# Designing a minibinder against TusB

The target is TusB, a subunit of a sulfurtransferase complex, from Oceanospirillales. The binder is a helical protein of 74 residues.

Target sequence: MTLHILNRSAFSSATPDDALRAAVPGDALVLVEDGVYCALDARWCASLPLDVAVYVLSEDLEARGLGARTDARVQTVTVDDFVELTATHSQSISWF

Starting binder: GDELEEKILKSRRKIMNRMLKVVKEKVKGKSKKQKQKVYPVLLEFFRNHVPYLKSPKSEELVEEFEKRLEEVLS

The predicted pose of the binder on its target:
């Protein structure tokens, strides 16, 4: 199981779309830094695979004033949860 | 400036301390291979939280995180 880490918005880069194409069933995606904007991008979120868990870092949402507006498909996590995700997945890929 | 830089550094030090505490607890009983895979991911994450703060103090904080993370994951 791979943890895909996204730090760019779909407005500023094609990289979030590349991550969606690379993710396989059982993988997870985590949105950090400017990647948190993907969680508010209806087009990007509509493309989310059903068998891939999607997370967004609450600290980065709060820093940007976005707290309550994320897509229902995206689960909010803390820094503590992010560390746990990195430790429980067999590998990680950073999409920068 | 300098006042903003100090606030950013204090915030990042708090994040560093939280991350190291959680890592220490979550890697108990993990294999060396699993621990080695966590290191680069967390280091890259921490570096990206200070990408525009170009100062000796910010570089020192990243170096401190790197060293302490190696110790926790050794």
């Amino acid at each position: 199981m791979t943890l895909h880490i996204l730090n760019r918005s779909a407005f500023s880069s094609a990289t979030p779309d590349d991550a969606l194409r690379a993710a396989v069933p059982g993988d997870a995606l985590v949105l950090v830094e400017d990647g948190v904007y993907c969680a508010l991008d209806a087009r990007w979120c509509a493309s989310l695979p059903l068998d891939v868990a999607v997370y967004v870092l609450s600290e980065d949402l709060e820093a940007r004033g976005l707290g309550a507006r994320t897509d229902a498909r995206v689960q909010t996590v803390t820094v503590d949860d992010f560390v746990e995700l990195t430790a429980t997945h067999s590998q990680s890929i950073s999409w920068f | 400036g300098d006042e903003l830089e100090e606030k950013i550094l204090k915030s990042r030090r708090k994040i560093m301390n939280r991350m190291l505490k959680v890592v220490k607890e979550k890697v108990k009983g993990k294999s060396k291979k699993q621990k080695q895979k966590v290191y680069p991911v967390l280091l890259e994450f921490f570096r990206n939280h200070v990408p525009y703060l170009k100062s000796p103090k910010s570089e020192e904080l990243v170096e401190e995180f790197e060293k302490r993370l190696e110790e926790v994951l050794s």

The site on the target includes helical residues from V79 to T88, the strand residues V32, L57 and Q91, and the acidic side chains of E33, E59 and D60. Helices 1 and 2 of the binder lie against it. All structures and binding effects described here come from computation, not from measurement. Each candidate is compared with the working design, the best one so far.

## H49R

Binder H49, in helix 2, rests against target E33 and hydrogen-bonds to it. What does arginine do in its place?

Predicted binding is improved. R49 forms salt bridges with target E59 and D60, so a longer, reliably positive side chain seems to suit this acidic patch. H49R enters the working design.

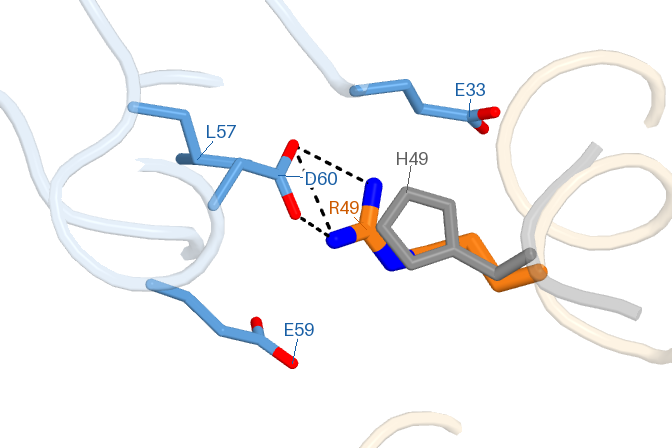
H49R near target E33, L57, E59 and D60, with the old side chain in gray, the new one in orange and target residues in blue. Only one of the repeated predictions is pictured each time, with dashes for its possible hydrogen bonds; the description keeps to bonds found in a majority of the models.

## R18M

In helix 1, binder R18 forms a salt bridge with target D80. How does methionine compare?

The candidate is less likely to bind, by the model. M18 lies against target V79 and D80, but nonpolar contact apparently does not repay the loss of the charge pair. R18 stays.

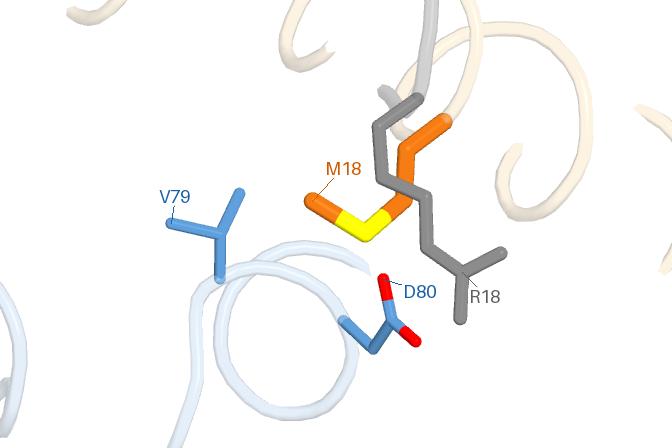
R18M beside target V79 and D80.

## K30R and F45L

Binder K30, in a loop, only grazes target A87, while F45 in helix 2 nestles against target V32, L57 and F82. What follows when they become arginine and leucine?

Predicted binding is sharply reduced, and the model cannot place the binder with confidence. Leucine may be too small for the hydrophobic surface that the ring covers, though the two substitutions cannot be judged separately. Neither is kept.

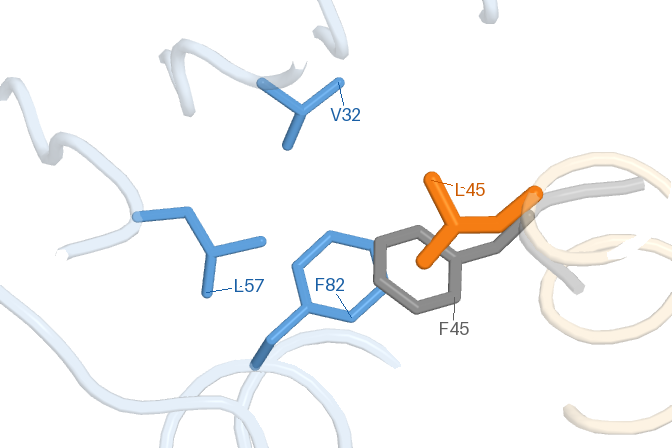
F45L with target V32, L57 and F82.

## K37V

Binder K37, in helix 2, donates a hydrogen bond to the backbone of target S90. What is the effect of valine?

By the model, the candidate is more likely to bind. V37 sits against target Q91, and binder Q34 gains contact with target A87 and hydrogen bonds to the backbone of T86 and A87. The shorter side chain may let this part of the helix settle closer. K37V is carried forward.

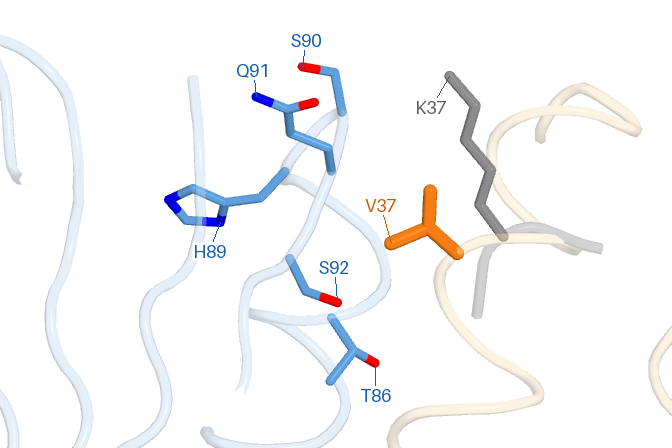
K37V among target T86, H89, S90, Q91 and S92.

## V23Q

Binder V23, in helix 1, presses against target V83. How does the design fare with glutamine here?

The candidate is far less likely to bind, by the model, and no reliable arrangement of the complex emerges. A longer, polar side chain probably fits poorly beside the nonpolar target valine. The substitution is dropped.

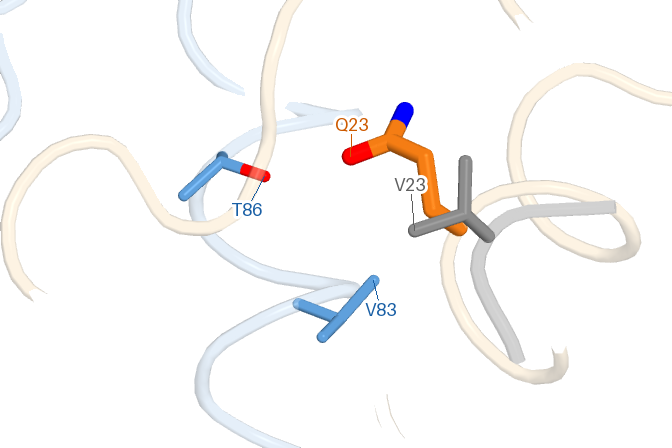
V23Q near target V83 and T86, with the variant laid onto the earlier design's pose.

## L42M

From helix 2, binder L42 contacts target F82 and V83. What changes with methionine, which is also hydrophobic but unbranched?

Predicted binding is reduced. M42 touches the same residues, yet contacts shift elsewhere. Binder R18 loses its salt bridge with target D80, and binder M19 leaves target V79. Binder K26 moves its packing from target E84 to D80 and V83, while binder K30 pairs with E84. Leucine's shape may hold helix 1 in a better position, and L42 is retained.

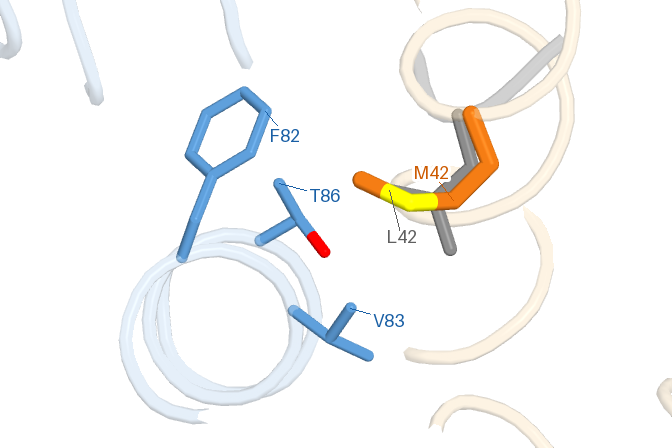
L42M against target F82, V83 and T86.

## F45M

In the working design, the ring of binder F45 lies on target L57 and F82. What does methionine do at this position?

Predicted binding is greatly reduced, leaving the binder's placement uncertain. With just one substitution involved, the loss traces to position 45. Both methionine and the earlier leucine are hydrophobic, which suggests that the ring's size and flat shape matter too. F45 stays.

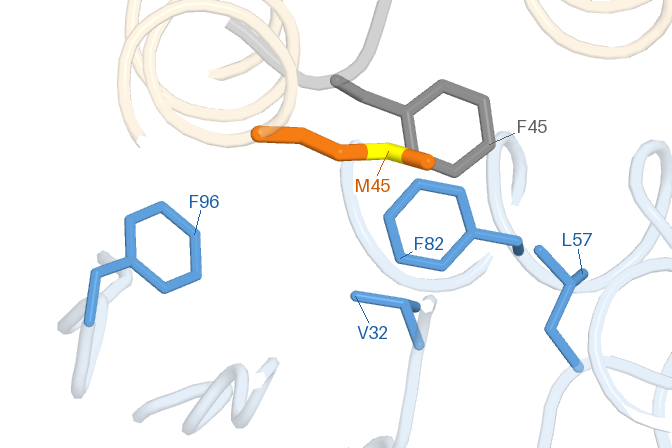
F45M with target V32, L57, F82 and F96.

## R18K and N48K

Binder R18 pairs with target D80, and N48 in helix 2 only brushes target N7, E33 and F96. What happens with lysine at both positions?

The model rates this candidate less likely to bind. K18 scarcely reaches target D80, and K48 is as loosely engaged as the asparagine. Binder V37 gains contact with target S90, but binder Q34 loses its hold on target T86 and A87. The missing salt bridge is a plausible cause, although either substitution could contribute. Both are set aside.

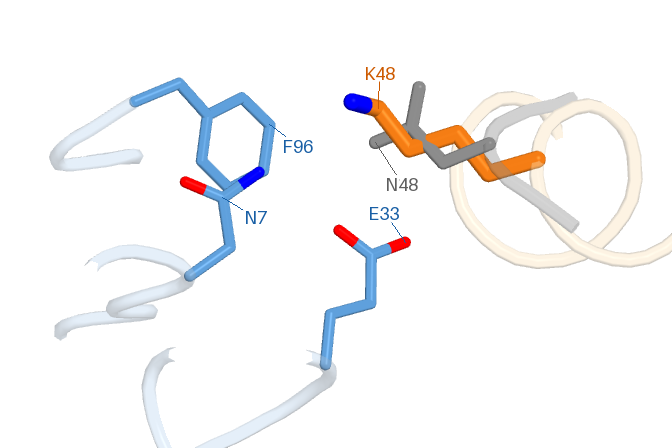
N48K near target N7, E33 and F96.

## V23A and N48H

Binder V23 leans on target V83, while binder N48 has only glancing contacts with target N7, E33 and F96. How do alanine and histidine perform together?

Predicted binding is improved. A23 makes little contact with target V83, H48 settles against target F96, and binder F45 regains contact with target V32. Histidine may offer a useful ring-to-ring contact, and alanine may let the binder sit closer, but the credit cannot be divided. Both join the working design.

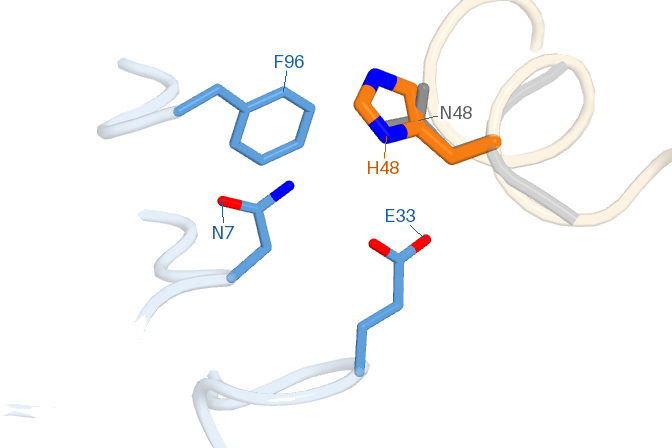
N48H near target N7, E33 and F96.

## V41T

Binder V41, in helix 2, touches target F82 and T86. Threonine has a similar shape but carries a hydroxyl, so what does the exchange do?

It makes the candidate more likely to bind, by the model. T41 fits against target T86 and S92 and hydrogen-bonds to S92. The hydroxyl probably helps because it finds a polar partner without adding bulk. V41T is adopted.

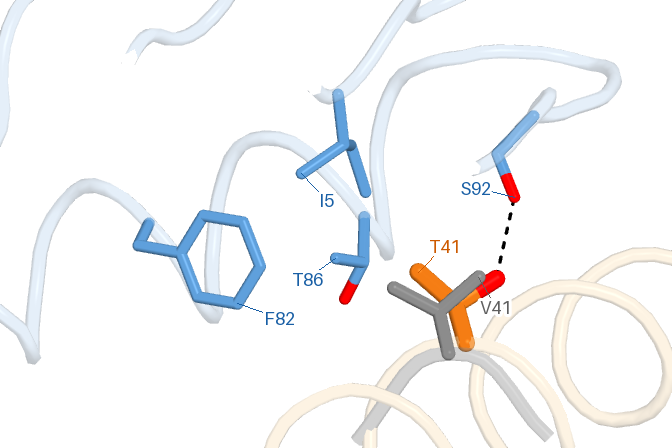
V41T among target I5, F82, T86 and S92.

## R18N

Binder R18 still forms its salt bridge with target D80. How does short, polar asparagine compare?

Predicted binding is reduced. N18 hydrogen-bonds to target D80, but binder V38 loses contact with target T86, and binder R49 loses a salt bridge it has by now formed with target E33. Methionine, lysine and asparagine all give up the salt bridge to D80, suggesting that arginine's charge and reach are useful together. R18 remains.

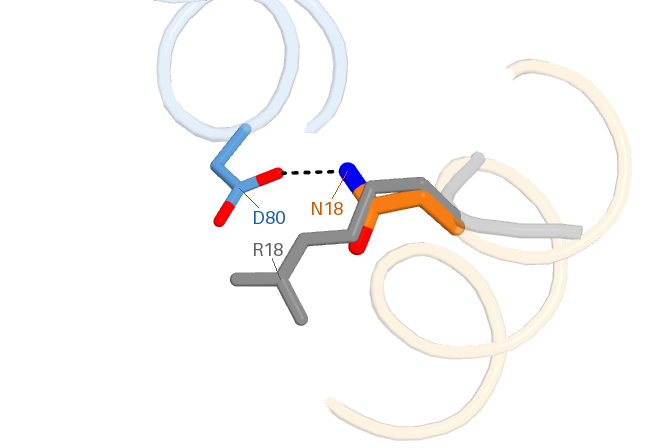
R18N facing target D80.

## I15L and Y52S

Binder I15, in helix 1, just grazes target E59, and Y52, in a loop, has no lasting target contact. What comes of changing them to leucine and serine?

This candidate is more likely to bind, by the model. L15 rests on target V79, while S52 stays clear of the target. The added hydrophobic contact is a reasonable explanation, but neither substitution is tested alone. Both are carried forward.

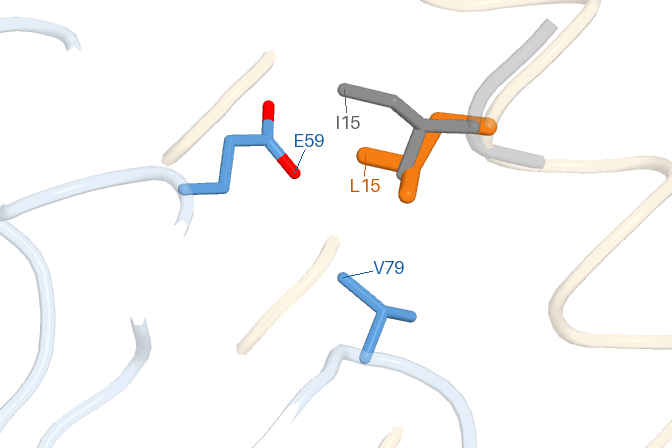
I15L near target E59 and V79.

## Q34T

Binder Q34, in helix 2, contacts target A87 and hydrogen-bonds to the backbone of T86, A87 and H89. What does threonine do here?

Predicted binding is essentially unchanged. T34 keeps the contact with target A87 but not the hydrogen bonds, and binder R49 loses its salt bridge with target E59. These interactions may add little, perhaps because water can satisfy the same groups. The working design keeps Q34.

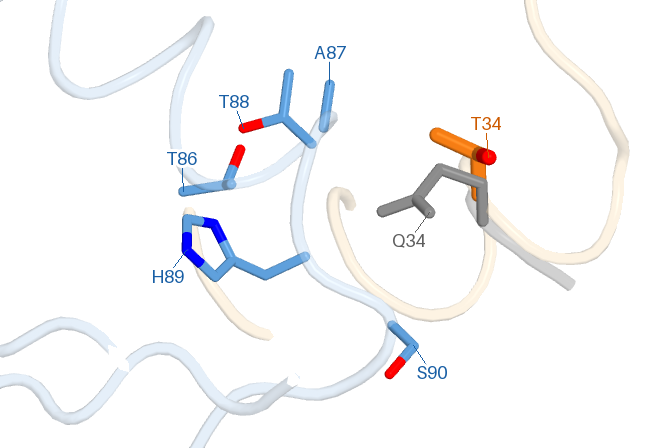
Q34T beside target T86, A87, T88, H89 and S90.

## E44K

Binder E44, in helix 2, lies against target F96. What is the effect of reversing its charge?

The candidate is about as likely to bind as before, by the model. K44 touches target S94 and F96, while the bridge from binder R49 to target E59 lapses. The contact here probably relies more on the side chain's carbon stem than on its charge. E44 stays.

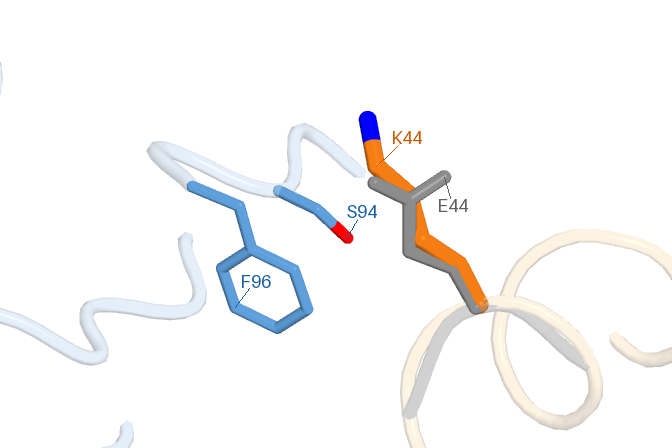
E44K with target S94 and F96.

## K21A

Binder K21, in helix 1, has no persistent contact with the target. What follows from trimming it to alanine?

Predicted binding holds about level. A21 has no steady partner either, which likely explains the result. Binder R49 again loses target E59, for no reason evident in the contacts. K21A is not kept.

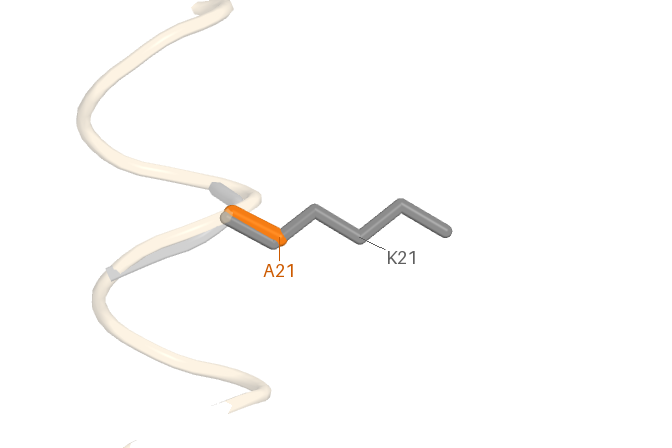
K21A, with no target residue close enough to be drawn.

## G1S

Binder G1 begins the chain and makes no regular target contact. How does serine fare?

The model finds no real change in the likelihood of binding. S1 is also away from the interface. The bridge from binder R49 to target E59 disappears once more, suggesting that it is a marginal one. G1 is retained.

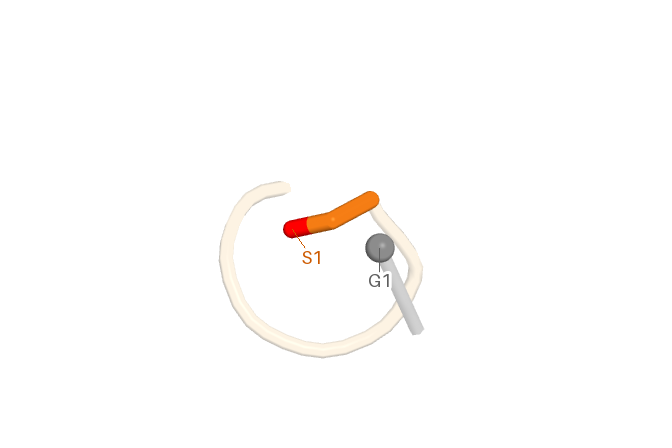
G1S, with no target residue near enough to appear.

## K54L

Binder K54 sits in a loop without a stable target partner. What does hydrophobic leucine do there?

Predicted binding stays much the same. L54 finds no target surface to cover, and a hydrogen bond gained between binder E44 and target S94 brings no clear benefit. The working design keeps K54.

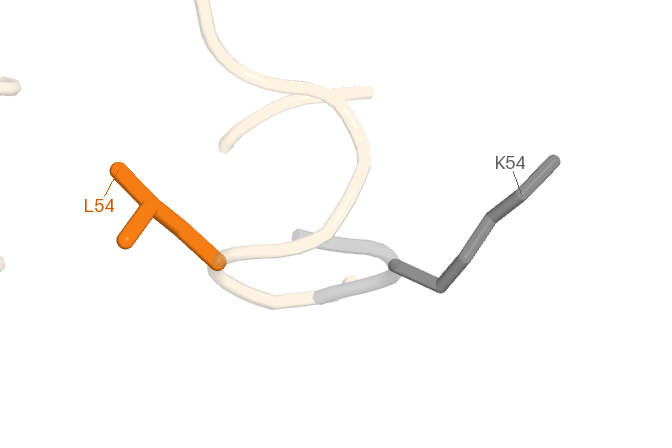
K54L, with the old binder laid onto the new pose and no target residue close enough to be drawn.

## E6K and R12L

Binder E6 and R12 belong to helix 1, and neither consistently touches the target. What happens when they become lysine and leucine?

Predicted binding is effectively unchanged, probably because neither new residue engages the target. The bridge from binder R49 to target E59 is absent here too. Neither substitution is adopted.

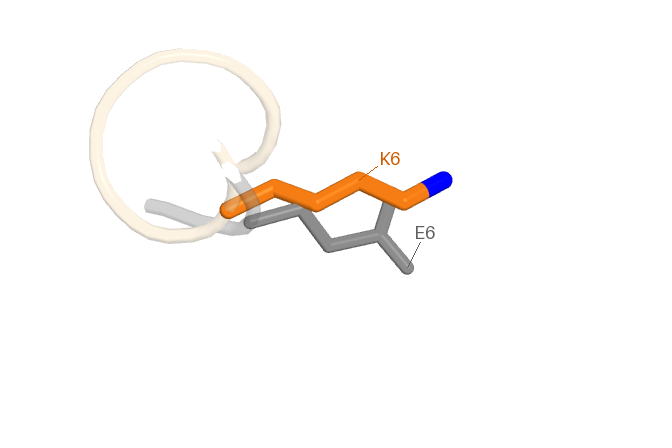
E6K, with no target residue within drawing range.

## The resulting design

The best design carries I15L, V23A, K37V, V41T, N48H, H49R and Y52S. By the model, it is far more likely to bind than the starting binder, and its interface is predicted with confidence.

Final binder: GDELEEKILKSRRKLMNRMLKVAKEKVKGKSKKQKQVVYPTLLEFFRHRVPSLKSPKSEELVEEFEKRLEEVLS

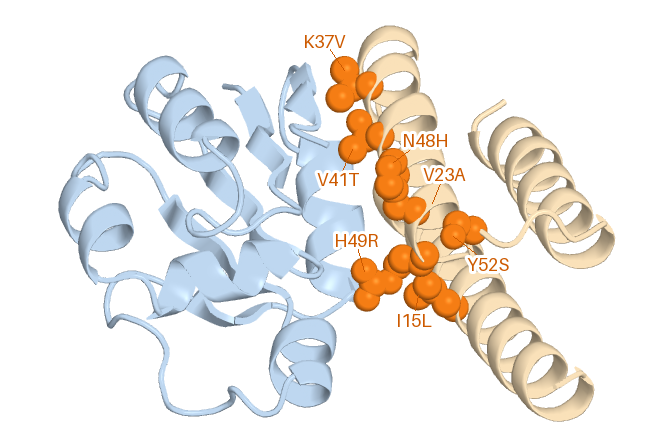
The whole final complex, with the target in pale blue, the binder in pale orange and side chains that differ from the start as orange spheres.

## What this target wants from a binder

The predictions favor a closely fitted hydrophobic center, with binder F45 on target V32, L57 and F82, and binder L42 on target F82, V83 and T86. Methionine is a poorer fit at both. Binder M19, V22 and V38 extend this surface, though they are never varied. Beside target V83, binder position 23 accepts alanine or valine, and glutamine is best avoided.

Around that center, the predictions favor arginine at binder position 18, facing target D80, and at 49, facing target E33, E59 and D60. Substitutions that give up the D80 salt bridge are disfavored. Binder K26, also never varied, pairs with target E84.

At the edges, the model prefers compact binder V37 against target Q91 and binder T41 with its hydroxyl toward target S92. Binder L15 on target V79 and binder H48 on target F96 belong to favored pairs of substitutions, so their individual worth is uncertain. The changes tried at binder positions 34 and 44, and away from the interface at 1, 6, 12, 21 and 54, make little predicted difference.